# Designing a minibinder for a MoaD/ThiS family protein

How can a small protein grip a surface where greasy side chains, exposed backbone and charges of both signs lie side by side? Covering nonpolar atoms is favorable, but polar groups that give up water need new partners. This is the problem posed by our target, a MoaD/ThiS family protein from Chloroflexota.

Target sequence: MTVRFTGELRSLAGQGSMLLSLEEGATLRDAIVAAGELASPAFAEQAIRPFLEGKPGVPLLLLNRRLCSGSELDRMVGEGDVVAFVLPMEGG

Starting binder, 93 residues: GLEELKKIFSAFKENQYAFIKKYFERFDFPEEAKKKFNELRNVLALLNRVLNGPEEEEDDDFDYDEEIIASALAKAQEFAEELREAIKEKELQ

Predicted structure:
Amino acid sequence: MTVRFTGELRSLAGQGSMLLSLEEGATLRDAIVAAGELASPAFAEQAIRPFLEGKPGVPLLLLNRRLCSGSELDRMVGEGDVVAFVLPMEGG
Amino acid sequence: GLEELKKIFSAFKENQYAFIKKYFERFDFPEEAKKKFNELRNVLALLNRVLNGPEEEEDDDFDYDEEIIASALAKAQEFAEELREAIKEKELQ
Repeated sequence: MTVRFTGELRSLAGQGSMLLSLEEGATLRDAIVAAGELASPAFAEQAIRPFLEGKPGVPLLLLNRRLCSGSELDRMVGEGDVVAFVLPMEGG
Repeated sequence: GLEELKKIFSAFKENQYAFIKKYFERFDFPEEAKKKFNELRNVLALLNRVLNGPEEEEDDDFDYDEEIIASALAKAQEFAEELREAIKEKELQ
């Protein structure tokens, strides 16, 4: 599956995109946790962890160009899926 | 089209979000409701940036088309419904 980082998240993640290989039956939660661990410590700490905690000002999550809420993280994902992280506000 | 989406967003902010915001600023809510309110605020921030912002985006690698904007509006309306239910529960206490 593919992960995309948009705007200032590209600098935080250290890259504009990555490929993830996840086991069959992986969830969206598994994908974003793996993306955080593989992208950079800063992205994991400043983006993924606050997102999972439901903090304000965290990235929004798009699955195949559709916005997903924190209540949808148990959805299964797989080959061909694209997850995008977008900032709600431009960085200051 | 895009102008219609802007009108829907403006009406949502004035008619639904303003009411919900007033309650969440004045009263304490369960943690799950507060998380949903934060999600709503994040979606509104994106919508305001994309629909009403003076955009000088350095980032040209992502296209916020009508489909994404409509999806975000639908999600915001979904959050508002859930939050209004939390407000009703608070009023019964």

All structures and binding effects here are inferred by computation, and none is measured.

The binder meets the target with helix 2, helix 3 and the loop between them. Each variant is made from the current lead, initially the starting design, and compared with it. Residues belong to the binder unless marked as the target's. Substitutions come in groups, so explanations of any one's role are inferences.

## Variant 1

Q: What do E57->Y, D60->E and E67->D do?

A: Predicted binding is essentially unchanged, and the current lead stays. Replacing loop residue E57 removes a negative charge near target E90, but none of the new side chains finds a lasting partner. D61 also loses its salt bridge to target R4, and F62 its contact with target V86. Any relief of repulsion may be offset.

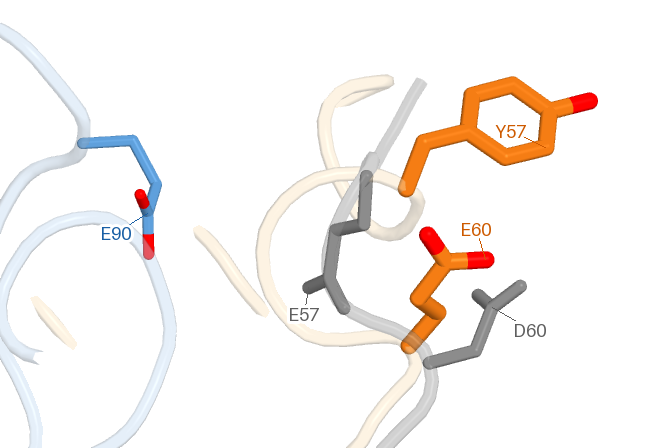
E57->Y and D60->E near target E90, with old side chains gray, new ones orange and target residues blue. These views use one predicted model apiece and draw its polar contacts as dashes; some don't hold up in repeat predictions, and the text doesn't count them.

## Variant 2

Q: How do N38->H, Y64->F and K75->M fare?

A: The variant scores far below the current lead. In helix 2, N38 hydrogen-bonds to the backbone of target G54, whereas histidine only rests against target P56. In helix 3, M75 lies along target L67, C68 and S69 but cannot form lysine's salt bridge to target E72. F64 still touches target V86, so the lost polar pairings are likelier causes.

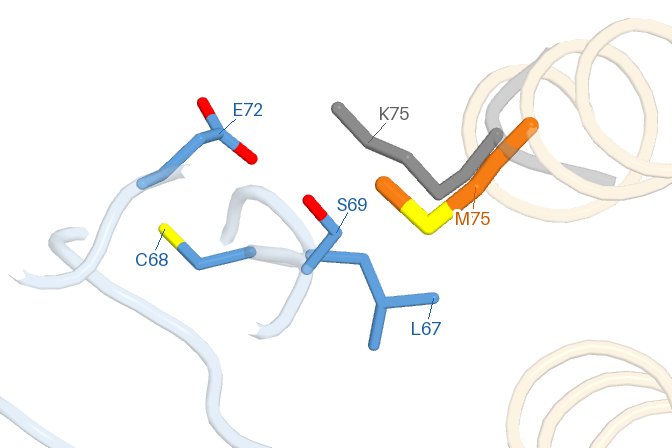
K75->M beside target L67, C68, S69 and E72.

## Variant 3

Q: What follows from E39->R, D63->N, E67->K and K75->E?

A: The set is predicted to be very damaging. E75 hydrogen-bonds to target S69 but faces target E72 with a like charge, turning attraction into repulsion. In helix 2, R39 loses glutamate's hydrogen bond to the backbone of target G70. N63 keeps its backbone bond to target R65, and K67 finds no partner.

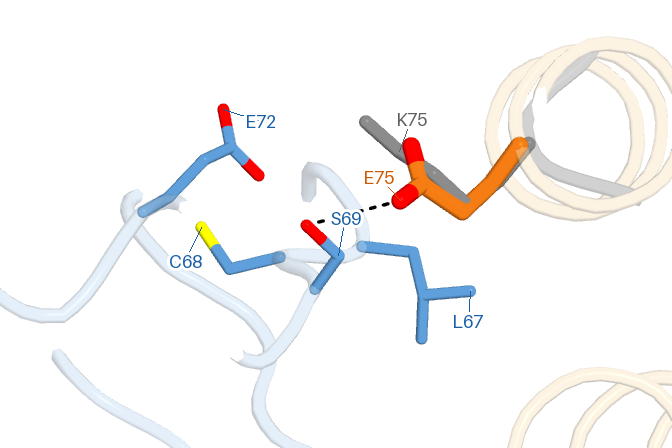
K75->E beside target L67, C68, S69 and E72.

## Variant 4

Q: What is the effect of E39->G, F62->S and D63->Y?

A: Predicted binding is reduced. The loop's F62 covers a patch of target strands formed by R4, T6, L62, A84 and V86, which small, polar serine leaves bare. Y63 leans on target R4 but loses the backbone bond to target R65, and G39 loses its contacts. Less buried surface plausibly explains the decline.

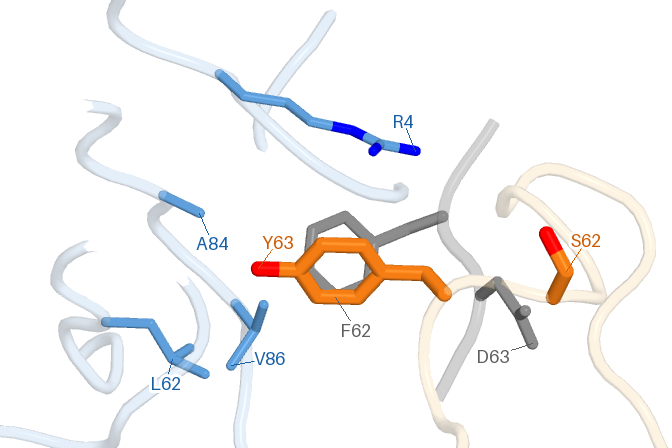
F62->S and D63->Y near target R4, L62, A84 and V86, with the old binder laid onto the new pose.

## Variant 5

Q: How do K35->P, I68->A and K75->L compare with the current lead?

A: They are expected to hurt badly. In helix 3, alanine is too short to reproduce I68's packing against target L62 and R65. L75 keeps contact with target L67 but gives up the salt bridge. P35 only grazes target G54, and proline may disturb helix 2.

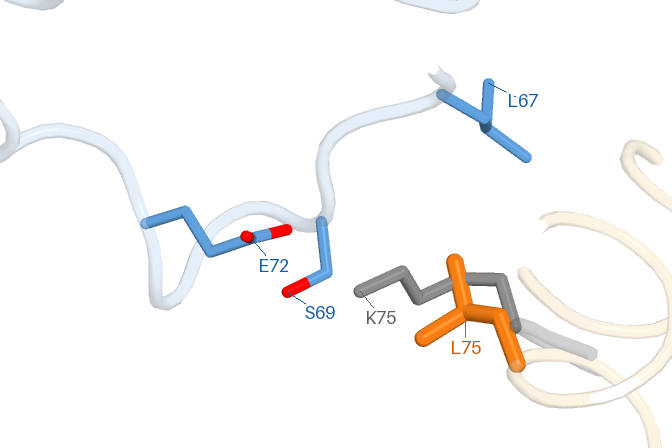
K75->L beside target L67, S69 and E72.

## Variant 6

Q: What happens with N38->S, S71->G and F79->P?

A: Predicted binding is sharply reduced. S38 loses the hydrogen bond to target G54, G71 loses the one to the backbone of target L67, and P79 no longer rests on target S69. Glycine and proline also tend to destabilize helices, so helix 3 may suffer in shape as well as contacts.

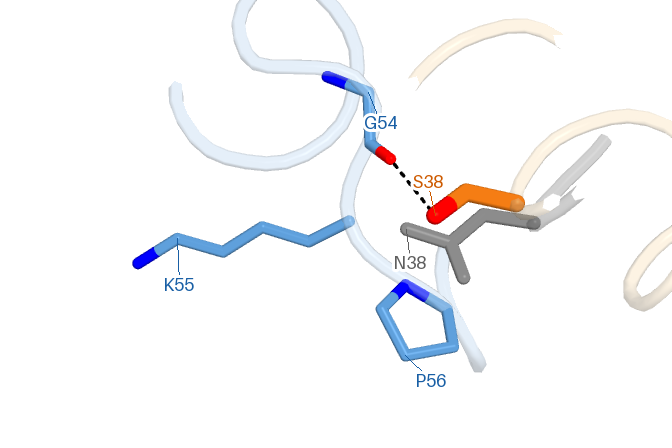
N38->S beside target G54, K55 and P56.

## Variant 7

Q: What do A45->K, R49->E, F62->T and K75->M do together?

A: They score far below the current lead, and no reliable bound arrangement emerges. In the lead, helix 2's R49 hydrogen-bonds to the backbone of target L87 and lies against target M89 and E90. Glutamate cannot donate that bond and could repel target E90. The F62 ring and K75 charge go too, so blame cannot be assigned.

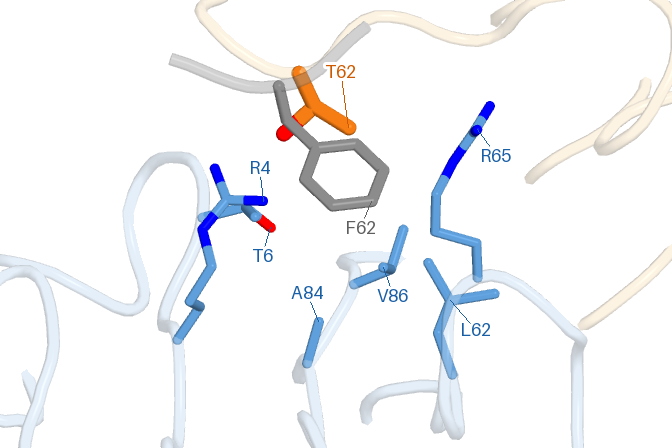
F62->T with target R4, T6, L62, R65, A84 and V86.

## Variant 8

Q: What comes of E39->S, R49->V, D59->L and S71->Y?

A: The combination is expected to reduce affinity greatly. Its placement is uncertain, so only the old contacts can guide us. Valine cannot supply R49's hydrogen bond, leucine cannot replace D59's salt bridge to target R10, and tyrosine may be too bulky where S71 meets the target backbone.

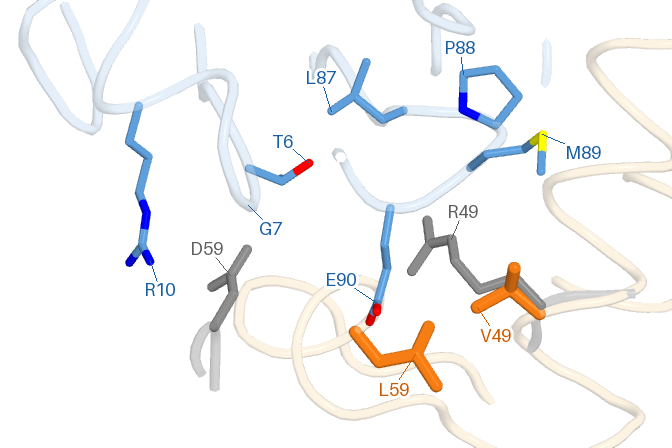
R49->V and D59->L near target G7, R10, L87 and E90, with the variant laid onto the earlier design's pose.

## Variant 9

Q: How do A45->R, E67->K and K75->N perform?

A: They are expected to hurt. In helix 2, R45 touches target P88 and M89 as alanine does, gaining no partner for its charge. N75 hydrogen-bonds to the backbone of target L67, yet the salt bridge to target E72 is gone again, a plausible cost. K67 merely brushes target N64.

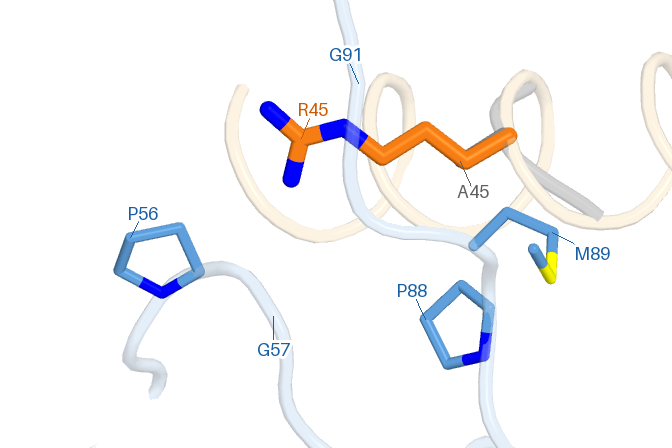
A45->R near target P56, P88 and M89.

## Variant 10

Q: What results from N42->G, F62->L and D63->S?

A: These substitutions are predicted to be tolerated, with no gain to displace the current lead. G42 loses asparagine's hydrogen bond to the backbone of target G57, leucine only skims the patch that F62 covers, and S63 hardly reaches target R65. The contacts do not explain why this costs so little.

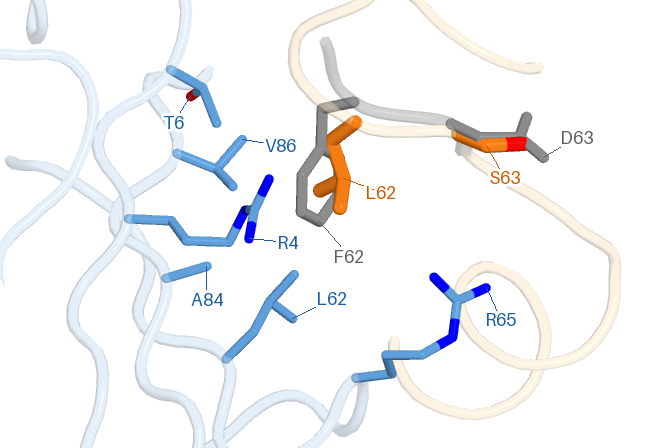
F62->L and D63->S near target T6, L62, R65 and V86.

## Variant 11

Q: What about R49->K, D61->S, Y64->K and A72->P?

A: Predicted binding is greatly reduced, with no dependable model of the complex. Lysine keeps R49's charge but lacks its flat, multi-donor tip. S61 cannot form salt bridges to target R4 and R10, K64 replaces a ring resting on target V86, and P72 may kink helix 3. Any could contribute.

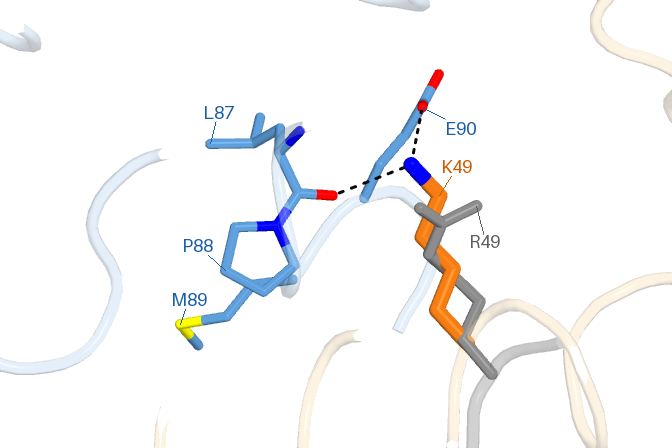
R49->K with target L87, P88, M89 and E90.

## Variant 12

Q: How does the binder respond to K35->L, A45->I, D59->P and D61->E?

A: It scores below the current lead. L35 still touches target G54, and I45 extends alanine's packing to target E90. The trouble may lie in the loop: P59 loses the bonds to target G7 and R10, E61 keeps only its bridge to target R10, and F62 and Y64 slip off target V86.

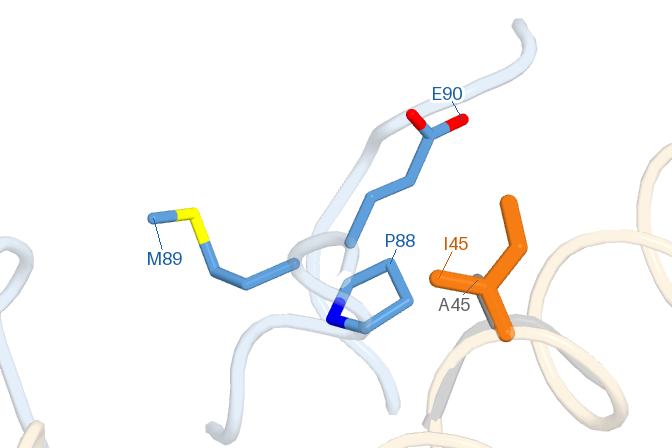
A45->I beside target P88, M89 and E90.

## Variant 13

Q: What do N42->D, R49->A, D65->N and F79->R do?

A: They are predicted to be highly damaging. D42 keeps the hydrogen bond to target G57, but A49 loses the one to target L87, and L46 loses its backbone pairing with target P88. Helix 2's hold on this target loop seems to loosen. N65 also forfeits a salt bridge to target R65, while R79 trades packing on target S69 for a hydrogen bond.

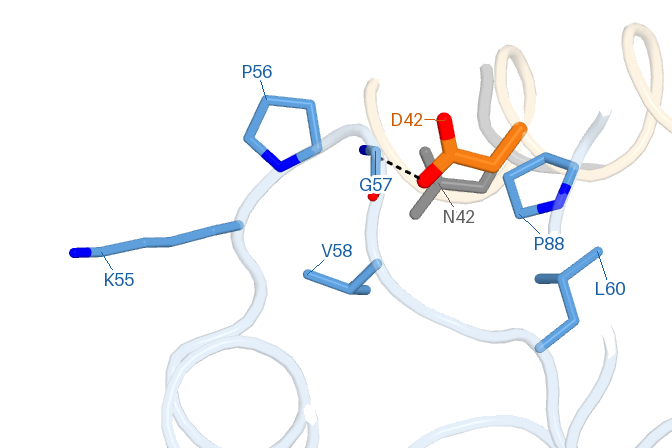
N42->D near target P56, G57, L60 and P88.

## Variant 14

Q: What do N42->D, D59->R, D61->G and D65->T do?

A: Predicted binding is improved, and all four substitutions pass into the new current lead. D42 keeps its bond to target G57, while the loop gives up its salt bridges to target R4, R10 and R65. Instead, D60 pairs backbone to backbone with target G7, and K36 hydrogen-bonds to target S71. Flexible G61 may let the loop settle better, and exposed salt bridges often contribute little. The shared N42->D is thus unlikely to explain variant 13 alone.

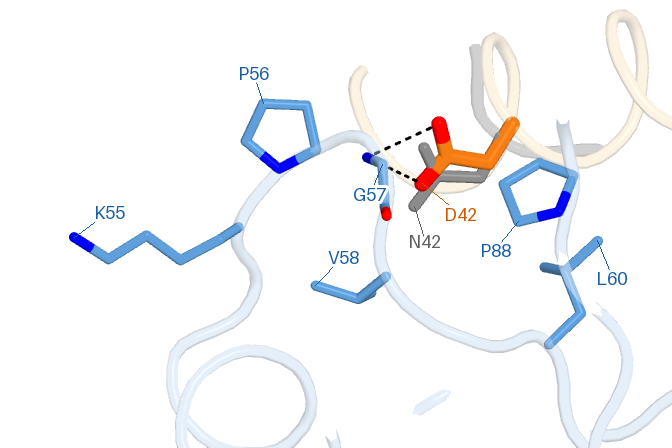
N42->D with target K55, P56, G57, L60 and P88.

## Variant 15

Q: How do I68->A, S71->T and F79->E fare?

A: This variant scores far below the current lead. A68 contacts target R66 instead of R65, T71 loses the hydrogen bond to target L67, and E79 scarcely meets target S69. Helix 3 appears to sit differently, and helix 2 also loses contacts with target P56 and P88.

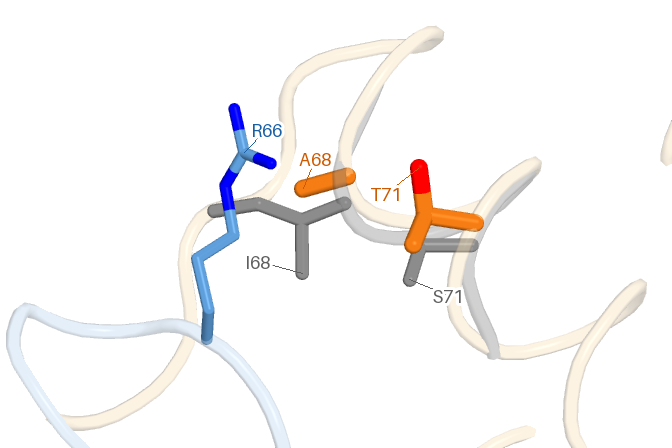
I68->A and S71->T near target R66, with the old binder laid onto the new pose.

## Variant 16

Q: What follows from E39->I, R49->E, D60->E and Y64->W?

A: A large drop in affinity is expected, and the binder cannot be placed reliably. In the current lead, R49 donates hydrogen bonds to the backbone of target L87 and P88, which glutamate cannot do. I39 cannot bond to target G70, and the larger E60 and W64 might unsettle the loop.

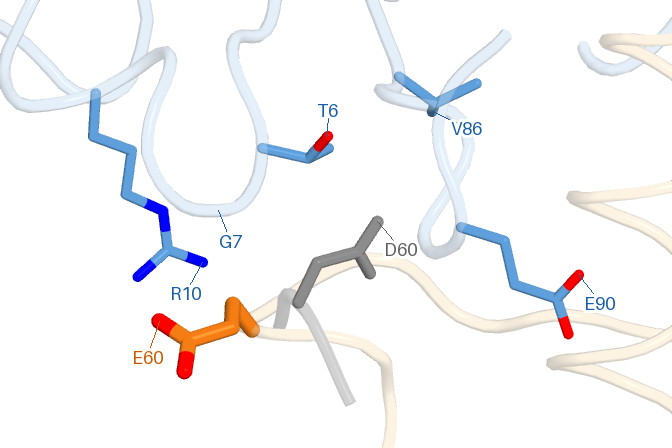
D60->E with target T6, G7, R10, V86 and E90.

## Variant 17

Q: What is the effect of L46->E, F62->A, Y64->A and A72->S?

A: The set is predicted to be severely damaging, leaving no trustworthy complex. L46 in helix 2 sits against target L60 and V86, where a charge would be costly to bury. A62 removes the ring covering the neighboring strands. Y64 and A72 have only marginal contacts to lose, so they probably matter less.

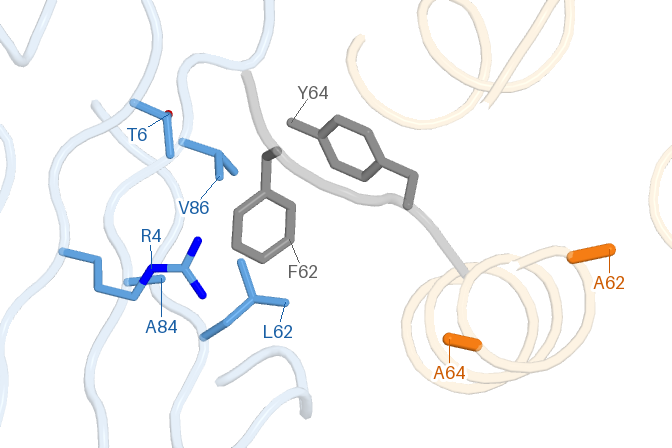
F62->A and Y64->A near target R4, T6, L62, A84 and V86, with the variant laid onto the earlier design's pose.

## Variant 18

Q: What happens with E39->F, A45->I and E67->D?

A: They are expected to enhance affinity, and all are carried forward as the current lead. F39 trades a hydrogen bond to target G70 for broad packing on target L60, L67, C68 and S69. I45 covers target M89 as well as P88. D67 forms a salt bridge with target R65, to which T65 now hydrogen-bonds. Added nonpolar burial plausibly outweighs losses such as L46's backbone bond to target P88. Context may matter, since I45 and D67 appear earlier in variants that bring no gain.

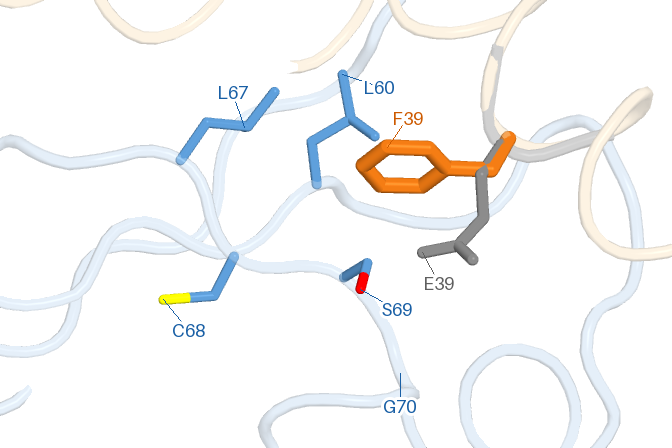
E39->F beside target L60, L67, C68, S69 and G70.

## Variant 19

Q: How do E58->A, D60->S, I68->G and A72->G perform?

A: Predicted binding is much reduced. S60 loses the backbone pairing with target G7 and the contacts with target T6 and E90. G68 abandons the packing on target L62 and R65, and the glycines probably loosen helix 3. Position 58 has no lasting contact either way.

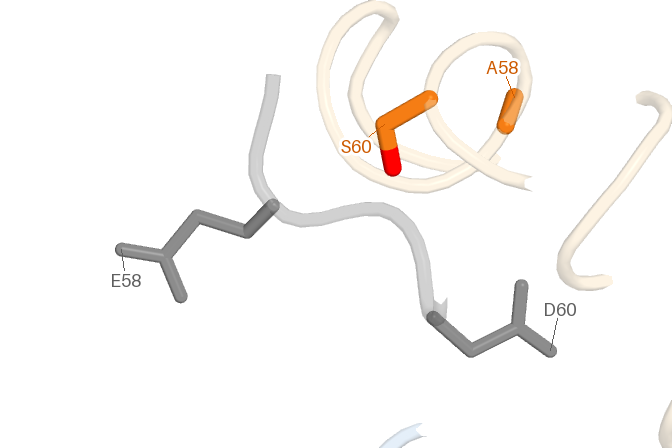
D60->S and E58->A, with the old binder laid onto the new pose and no target residue close enough to draw.

## The resulting design

Variant 18 is the best overall, scoring above the start with a confidently predicted interface. It carries E39->F, N42->D, A45->I, D59->R, D61->G, D65->T and E67->D.

Final sequence: GLEELKKIFSAFKENQYAFIKKYFERFDFPEEAKKKFNFLRDVLILLNRVLNGPEEEERDGFDYTEDIIASALAKAQEFAEELREAIKEKELQ

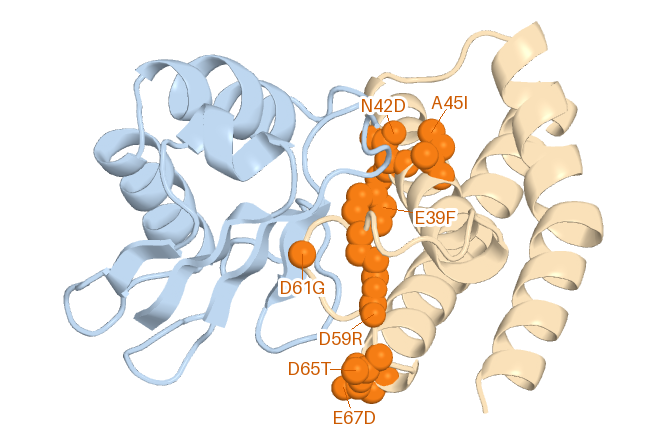
The final complex, with the target pale blue, the binder pale orange and side chains that differ from the start as orange spheres.

## What this target wants

The predictions favor a nonpolar center: an aromatic ring at 39, with V43 and L46, over target L60, L67 and V86, and isoleucine at 45 on target P88 and M89. F62 covers the target's strands, though leucine is tolerated there in one combination. I68 supplies bulk against target L62 and R65, and F79 rests on target S69.

Around this center, they favor well-placed polar groups. N38, R49 and S71 hydrogen-bond to the target backbone, as do D42 and, through its own backbone, D60. K75 pairs with target E72, and D67 with target R65. Every variant that alters N38, R49, I68, S71 or F79 scores far lower, and every change at K75 accompanies a decline, although none is tested alone. The starting loop's salt bridges appear dispensable.

The predictions argue against shortening I68 or removing R49, against a charge at 46 or an acid at 75, against small side chains at 62, and against glycine or proline in helix 3.